Minibinder variants against a putative NUDIX family hydrolase

The site on this putative NUDIX family hydrolase from Alphaproteobacteria asks a binder to handle two kinds of chemistry at once. Its strands present a largely nonpolar surface of leucine, valine, phenylalanine and glycine, while the nearby loops and helix mix prolines and aromatic rings with charges of both signs. The binder is a 63-residue minibinder that meets this surface with two helices and a short tail.

Target sequence: MSDSRRFPAQPLLGVSILCHRGDRVLLVRRGKQPFLGHWSLPGGLVELGETLRAAAERELLEETGVTAHLEGPVDVVDLIERGADGRIDAHFVLAVYTGPHSAGEPRAGDDADATAFVALDDLDALQTTPGTPARIRRLLGAG

Starting binder sequence: GLSPEERANLEALEETRAELRRLREQMDAYEENGESPEGLTKKEIVKMFFDAAHLHWMLQPNQ

Computed backbone of the complex, before any changes:
Amino acid sequence: MSDSRRFPAQPLLGVSILCHRGDRVLLVRRGKQPFLGHWSLPGGLVELGETLRAAAERELLEETGVTAHLEGPVDVVDLIERGADGRIDAHFVLAVYTGPHSAGEPRAGDDADATAFVALDDLDALQTTPGTPARIRRLLGAG
Amino acid sequence: GLSPEERANLEALEETRAELRRLREQMDAYEENGESPEGLTKKEIVKMFFDAAHLHWMLQPNQ
Repeated sequence: MSDSRRFPAQPLLGVSILCHRGDRVLLVRRGKQPFLGHWSLPGGLVELGETLRAAAERELLEETGVTAHLEGPVDVVDLIERGADGRIDAHFVLAVYTGPHSAGEPRAGDDADATAFVALDDLDALQTTPGTPARIRRLLGAG
Repeated sequence: GLSPEERANLEALEETRAELRRLREQMDAYEENGESPEGLTKKEIVKMFFDAAHLHWMLQPNQ
């Protein structure tokens, strides 16, 4: 009889947040591998009982100390990775929110070692995870 | 040919894919033995799993 508790046992649901202020976007610097010390977008898992919007607002506040008038989801993506043996290595559904900063000043939460609003023109000079600048520009709707 | 940026992106995709598999294996061991080989808690594994998936998504060219 197969073990029905093989991880992942079902799709996981997460959020990603692009908070902006003028020409700046809010990023967090990773405090753990992979890509330790690299900047990326805040995000996290949806908890039982939360709407997607509530999860995005909570994760933004927890990781960065700020609030925003989030709109969305502006994208909902399926991330499905199969291993060579045909087993599912990962299955996520990710809801993406964007919106303007409303209150608070960036302060890193327990899970990130830094957070800041970064100018769009400075993204390429910052050590980001590969693809983060391109993803940010795409989310802003061609700028 | 792939540009240097495209090659770096493919390498990063392979890295995040490997991380997802590693964390799946940590959880499998946790569920079977009550502890992960790396000494991670279940909560830590799940959070790291999201982090790797989030990065993997940002690397996808068509999503």

All structures and effects on binding described here are computed predictions, not measurements. Each mutant is made from the baseline, meaning the best design so far, and compared with it. Edits are always to the binder.

The first mutant is R17->G + F50->K, and the takeaway is that predicted binding deteriorates sharply. Binder F50, in the second helix, lies against target G14, G43, G44, L45, F92 and L94, and lysine keeps only L45. In the first helix, glycine gives up the salt bridge from binder R17 to target E81. A charge probably suits the nonpolar patch poorly, but this mutant cannot divide the blame between its edits.

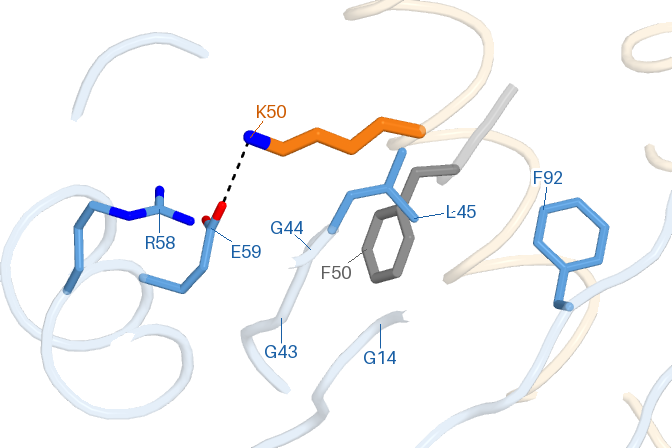
Binder edit F50->K, with the old side chain gray, the new one orange, and target residues including G14, G43, G44, L45 and F92 blue. Dashes in these pictures mark polar contacts in a single prediction; only those that persist from model to model count as bonds in the text.

Computationally, the binder carrying K47->Y binds unfavorably compared with the baseline. Binder K47, in the second helix, forms a salt bridge with target D111, whereas tyrosine only grazes target L45. The likely cost is the lost charge pair, which a neutral ring cannot replace.

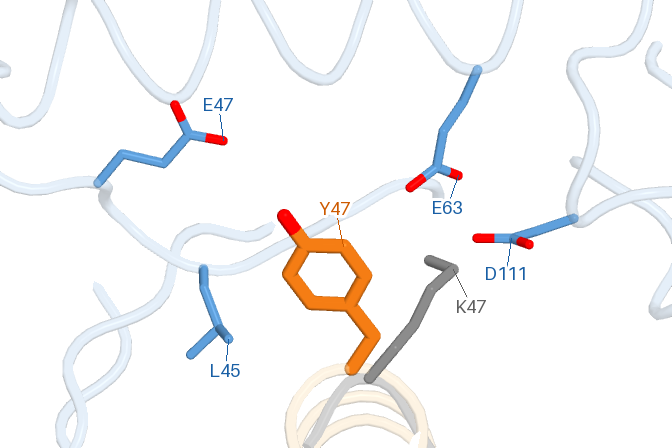
Binder edit K47->Y with target L45, E47, E63 and D111.

Given F50->N, the binder is predicted to bind the target far less readily. Like lysine, asparagine retains only target L45 from the phenylalanine's partners, and here the change at binder position 50 is enough by itself for a large loss. Glycines leave the target's backbone accessible, and a flat, nonpolar ring plausibly covers it much better than a small polar amide does.

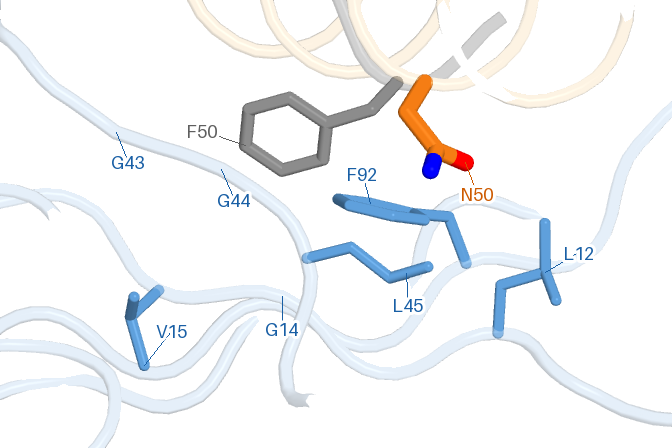
Binder edit F50->N with target L12, G14, V15, G43, G44, L45 and F92.

With W57->D, the modelled binder appears to bind the target much less tightly. Binder W57, late in the second helix, rests on target V77, L94, V96 and R135 and has a backbone hydrogen bond with R135. Aspartate instead touches target L79 and forms a salt bridge with R135. That charge pair seems a poor exchange for the nonpolar surface the indole covers.

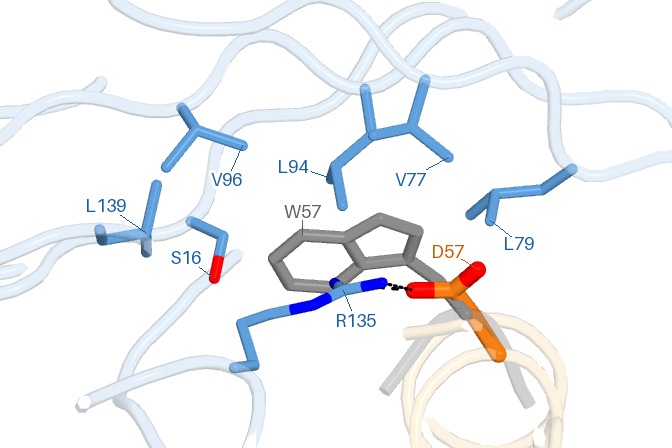
Binder edit W57->D with target residues including V77, L79, L94, V96 and R135.

With E15->I, the prediction is that the binder may well bind the target more avidly. Binder E15, in the first helix, touches target F35, while isoleucine reaches both F35 and its loop neighbor P34. A hydrocarbon side chain probably matches these proline and phenylalanine rings better than a carboxylate does. The edit is carried forward into the baseline.

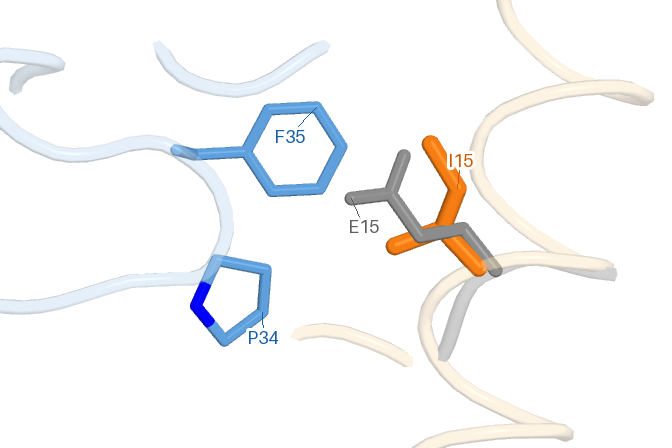
Binder edit E15->I with target P34 and F35.

For E31->Y, computed binding to the target is steady. Binder E31, late in the first helix, only brushes target F7, whereas tyrosine lies against target R5 and R6. Binder R24 also gains a salt bridge with target D85. The added contacts bring no clear benefit, and the edit is not kept.

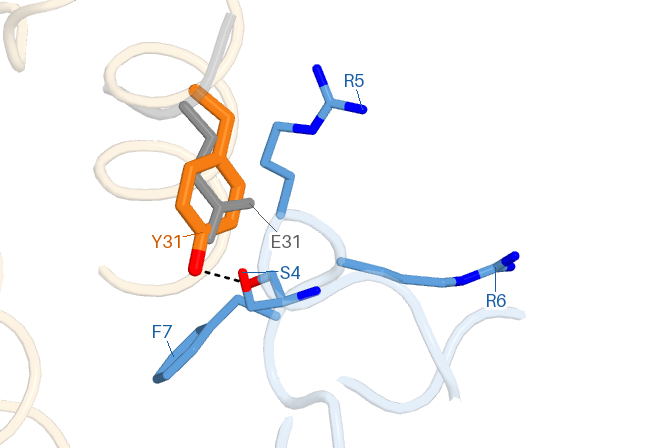
Binder edit E31->Y with target S4, R5, R6 and F7.

The takeaway for R17->H + H54->Y is that predicted binding deteriorates. Histidine at binder position 17 trades the salt bridge to target E81 for simple contact with it and a hydrogen bond to target D89. In the second helix, binder H54 touches target L41 and hydrogen bonds to target S16. Tyrosine keeps that bond, adds bonds to the backbone of target L41 and P42, and reaches G43, F92 and L94.

Meanwhile, binder F49 loses target F92, binder F50 loses target G43, and binder I15 loses target F35. The larger ring may crowd its neighbors, or the missing salt bridge may matter more; neither edit is tested alone.

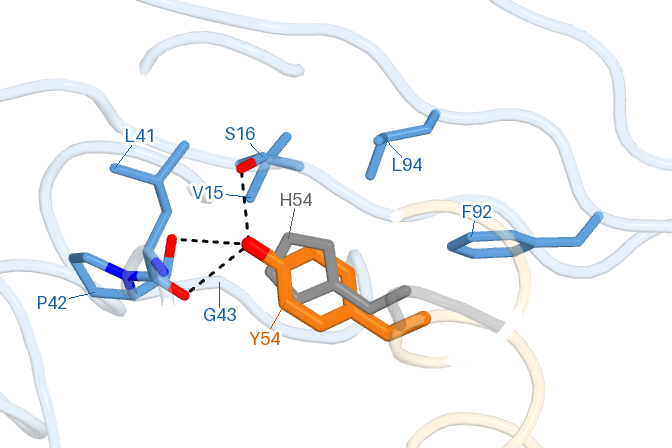
Binder edit H54->Y with target residues including S16, L41, P42, G43, F92 and L94.

Computationally, the binder carrying L55->I binds comparably to the baseline. Binder L55, in the second helix, sits against target R30 and T129. Isoleucine keeps both and adds target F35, while binder M58 loses touch with target T132. The two isomers seem to do much the same job, and leucine stays.

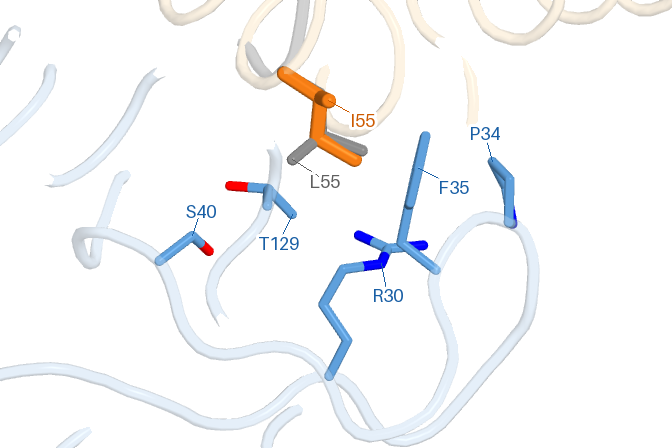
Binder edit L55->I with target R30, P34, F35, S40 and T129.

Given D51->S + N62->K, the binder is expected to bind the target as before. In the second helix, serine replaces the salt bridge from binder D51 to target R30 with a hydrogen bond. In the tail, binder N62 skims target R138, and lysine finds no lasting partner. A neutral polar contact with R30 may be sufficient, although the two edits could offset each other. Neither is kept.

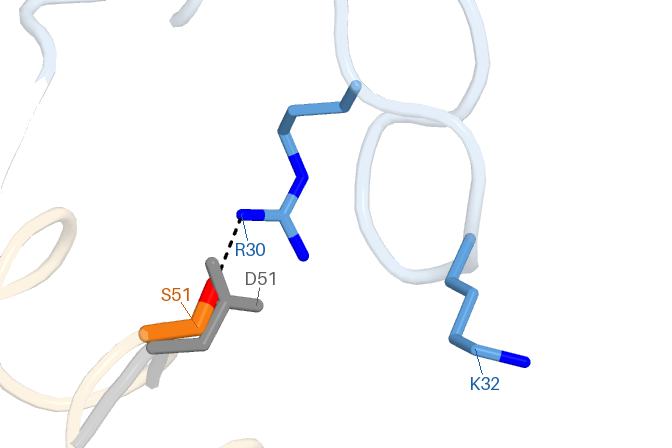
Binder edit D51->S with target R30 and K32.

With H56->Y, the modelled binder appears to bind the target just as tightly. Binder H56, in the second helix, touches target L79 and hydrogen bonds to target E81. Tyrosine preserves the bond but leaves L79, which binder W57 picks up. Either ring can donate a hydrogen bond to the carboxylate, which may explain the tie. Histidine stays.

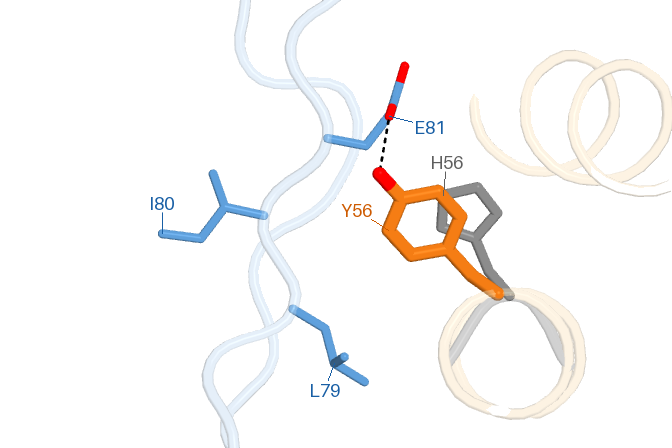
Binder edit H56->Y with target L79, I80 and E81.

With I15->V, the binder may well bind the target just as before, according to the prediction. Valine touches target P34 and F35 as isoleucine does, despite being a carbon smaller. Taken with the earlier glutamate, this suggests that nonpolar character counts for more here than exact size. The baseline keeps isoleucine.

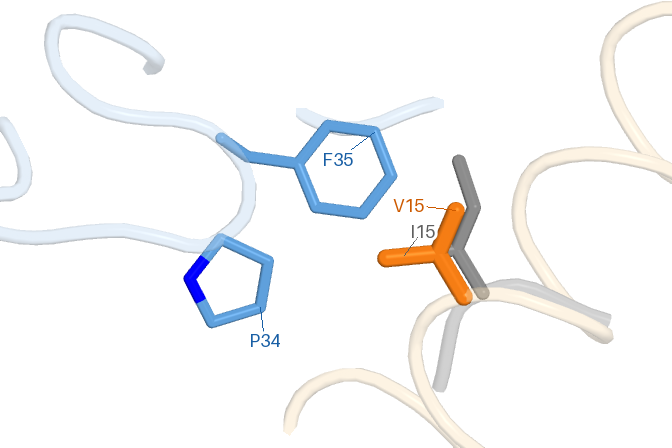
Binder edit I15->V with target P34 and F35.

For L55->M, predicted binding to the target is steady. Methionine retains the leucine's contacts with target R30 and T129 and extends to F35. As with isoleucine at this position, reaching that ring brings no evident gain, so the baseline is unchanged.

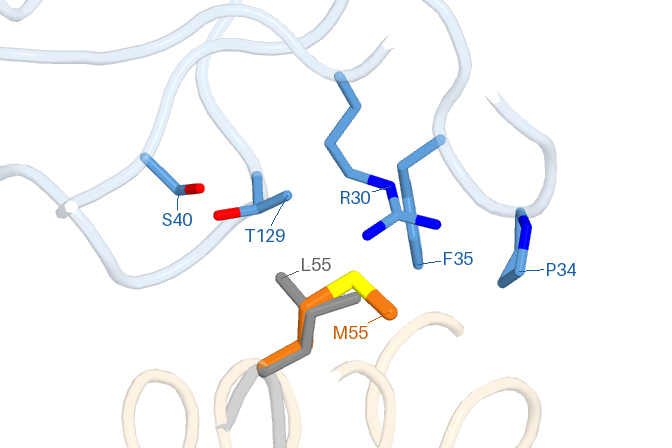
Binder edit L55->M with target R30, P34, F35, S40 and T129.

The takeaway for E31->L + F49->M is that computed binding improves. Leucine at binder position 31 settles against target R6, where glutamate had only a glancing contact with F7. In the second helix, binder F49 touches target F7, L12, A90 and F92, and methionine keeps just F7 and F92. Other contacts shift too: binder K42 takes up target F7, binder L20 reaches target E81, and binder R24 leaves F7 and gains a salt bridge with target D85.

A flexible methionine may let the helices sit better against the target's loops, and leucine may suit the aliphatic stem of target R6. Neither edit is isolated, so the credit belongs to the pair, and both join the baseline.

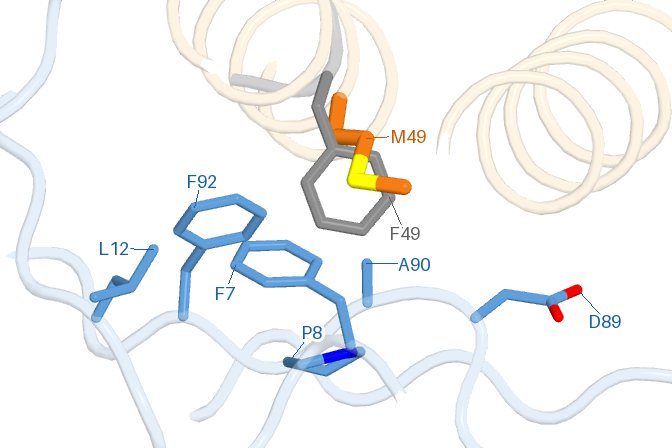
Binder edit F49->M with target F7, P8, L12, D89, A90 and F92.

Computationally, the binder carrying L59->A binds favorably compared with the baseline. Binder L59, at the end of the second helix, leans on target P130, while alanine only skims P130 and G131. In the first helix, binder A8 now meets target P130, and binder N9 hydrogen bonds to the backbone of target G131. Removing bulk plausibly lets that helix approach the loop, outweighing the contacts that binder P61 loses with target A134, R135 and R138. The edit is carried forward.

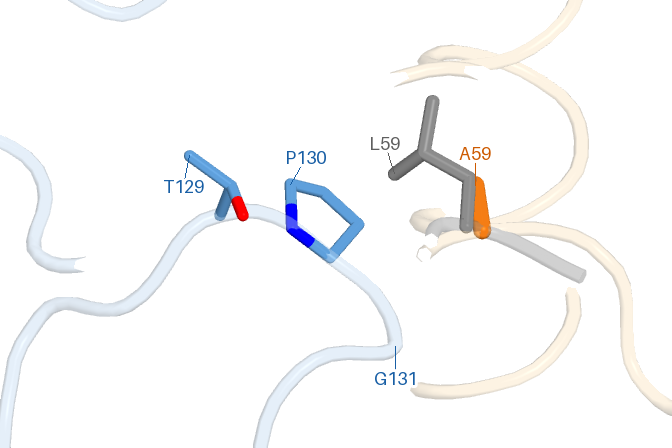
Binder edit L59->A with target T129, P130 and G131.

Given M58->Y, the binder is predicted to bind the target about as readily as before. Binder M58, in the second helix, contacts target L41 and R135. Tyrosine adds target S40, G131 and T132 and a hydrogen bond to the L41 backbone, but binder H54 loses its own contact with L41. There seems to be room for the ring without any net advantage, and methionine stays.

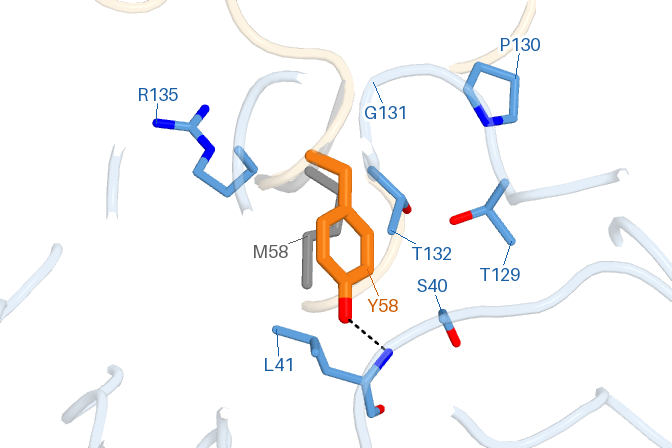
Binder edit M58->Y with target residues including S40, L41, G131, T132 and R135.

With M48->E + N62->E, the modelled binder appears to bind the target just as tightly. Binder M48 in the second helix and N62 in the tail lightly touch target K32 and R135, respectively. As glutamates, the former makes a salt bridge with K32 and the latter with R135 and R138. The cost of taking these charges out of water may cancel their attraction. Neither edit is kept.

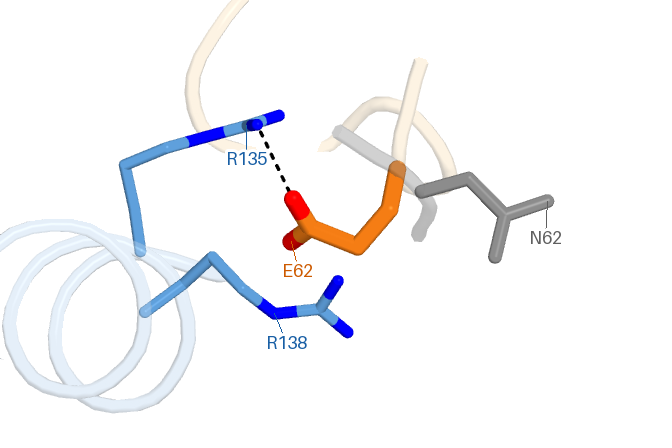
Binder edit N62->E with target R135 and R138.

With L55->E, the prediction is that the binder may well bind the target just as before. Glutamate keeps the leucine's contacts with target R30 and T129, reaches F35, and hydrogen bonds to S40 and T129. Against that, binder D51 loses its salt bridge with target R30, and binder I15 loses target P34. The position appears to tolerate even a charge, and the baseline stands.

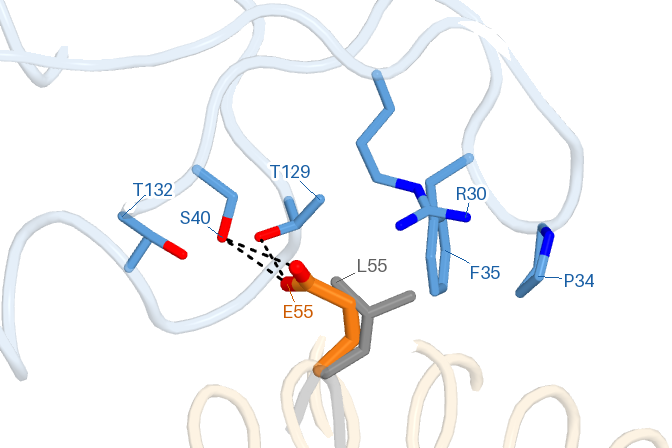
Binder edit L55->E with target R30, P34, F35, S40, T129 and T132.

For L55->M + Q60->R, computed binding to the target is steady. Methionine adds target P34 and F35 to the leucine's partners. In the tail, arginine keeps the backbone hydrogen bond that binder Q60 makes with target R135 and adds a bond to the backbone of target D78. The contacts do not explain why these additions bring no gain, and neither edit is kept.

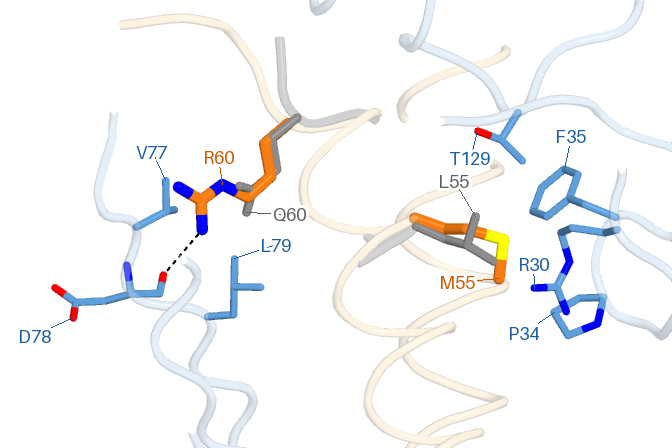
Binder edits L55->M + Q60->R with target R30, P34, F35, V77, D78, L79 and T129.

The best design overall carries E15->I + E31->L + F49->M + L59->A. It ranks far above the starting design in predicted binding, and its interface is modelled with confidence.

Final binder sequence: GLSPEERANLEALEITRAELRRLREQMDAYLENGESPEGLTKKEIVKMMFDAAHLHWMAQPNQ

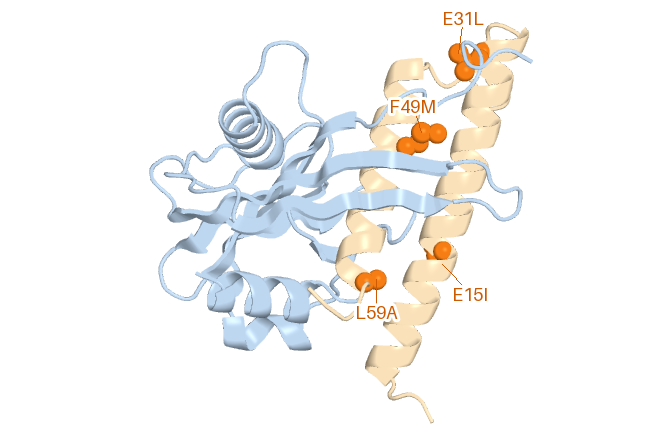
The whole final complex, with the target pale blue, the binder pale orange, and the side chains that differ from the start as orange spheres.

The predictions favor a binder whose second helix lays large aromatic side chains on the target's strands: binder F50 over the glycine-rich patch beside target L45 and F92, and binder W57 against target V77, L94 and V96. Around these, they favor a positive charge at binder position 47 for target D111, and a branched nonpolar residue at position 15 for target P34 and F35. They prefer alanine to leucine at binder position 59, beside target P130, and they favor binder L31 and M49 as a pair near target R6 and F7. Binder R17 and H54, which meet target E81 and S16, are best retained, though the evidence comes only from combined edits.

Binder positions 48, 51, 55, 56, 58, 60 and 62 tolerate the replacements tried, but extra salt bridges, hydrogen bonds or bulk there bring no predicted gain. The changes to avoid are removing the charge that pairs with target D111 and, above all, putting small polar or charged side chains in place of binder F50 or W57.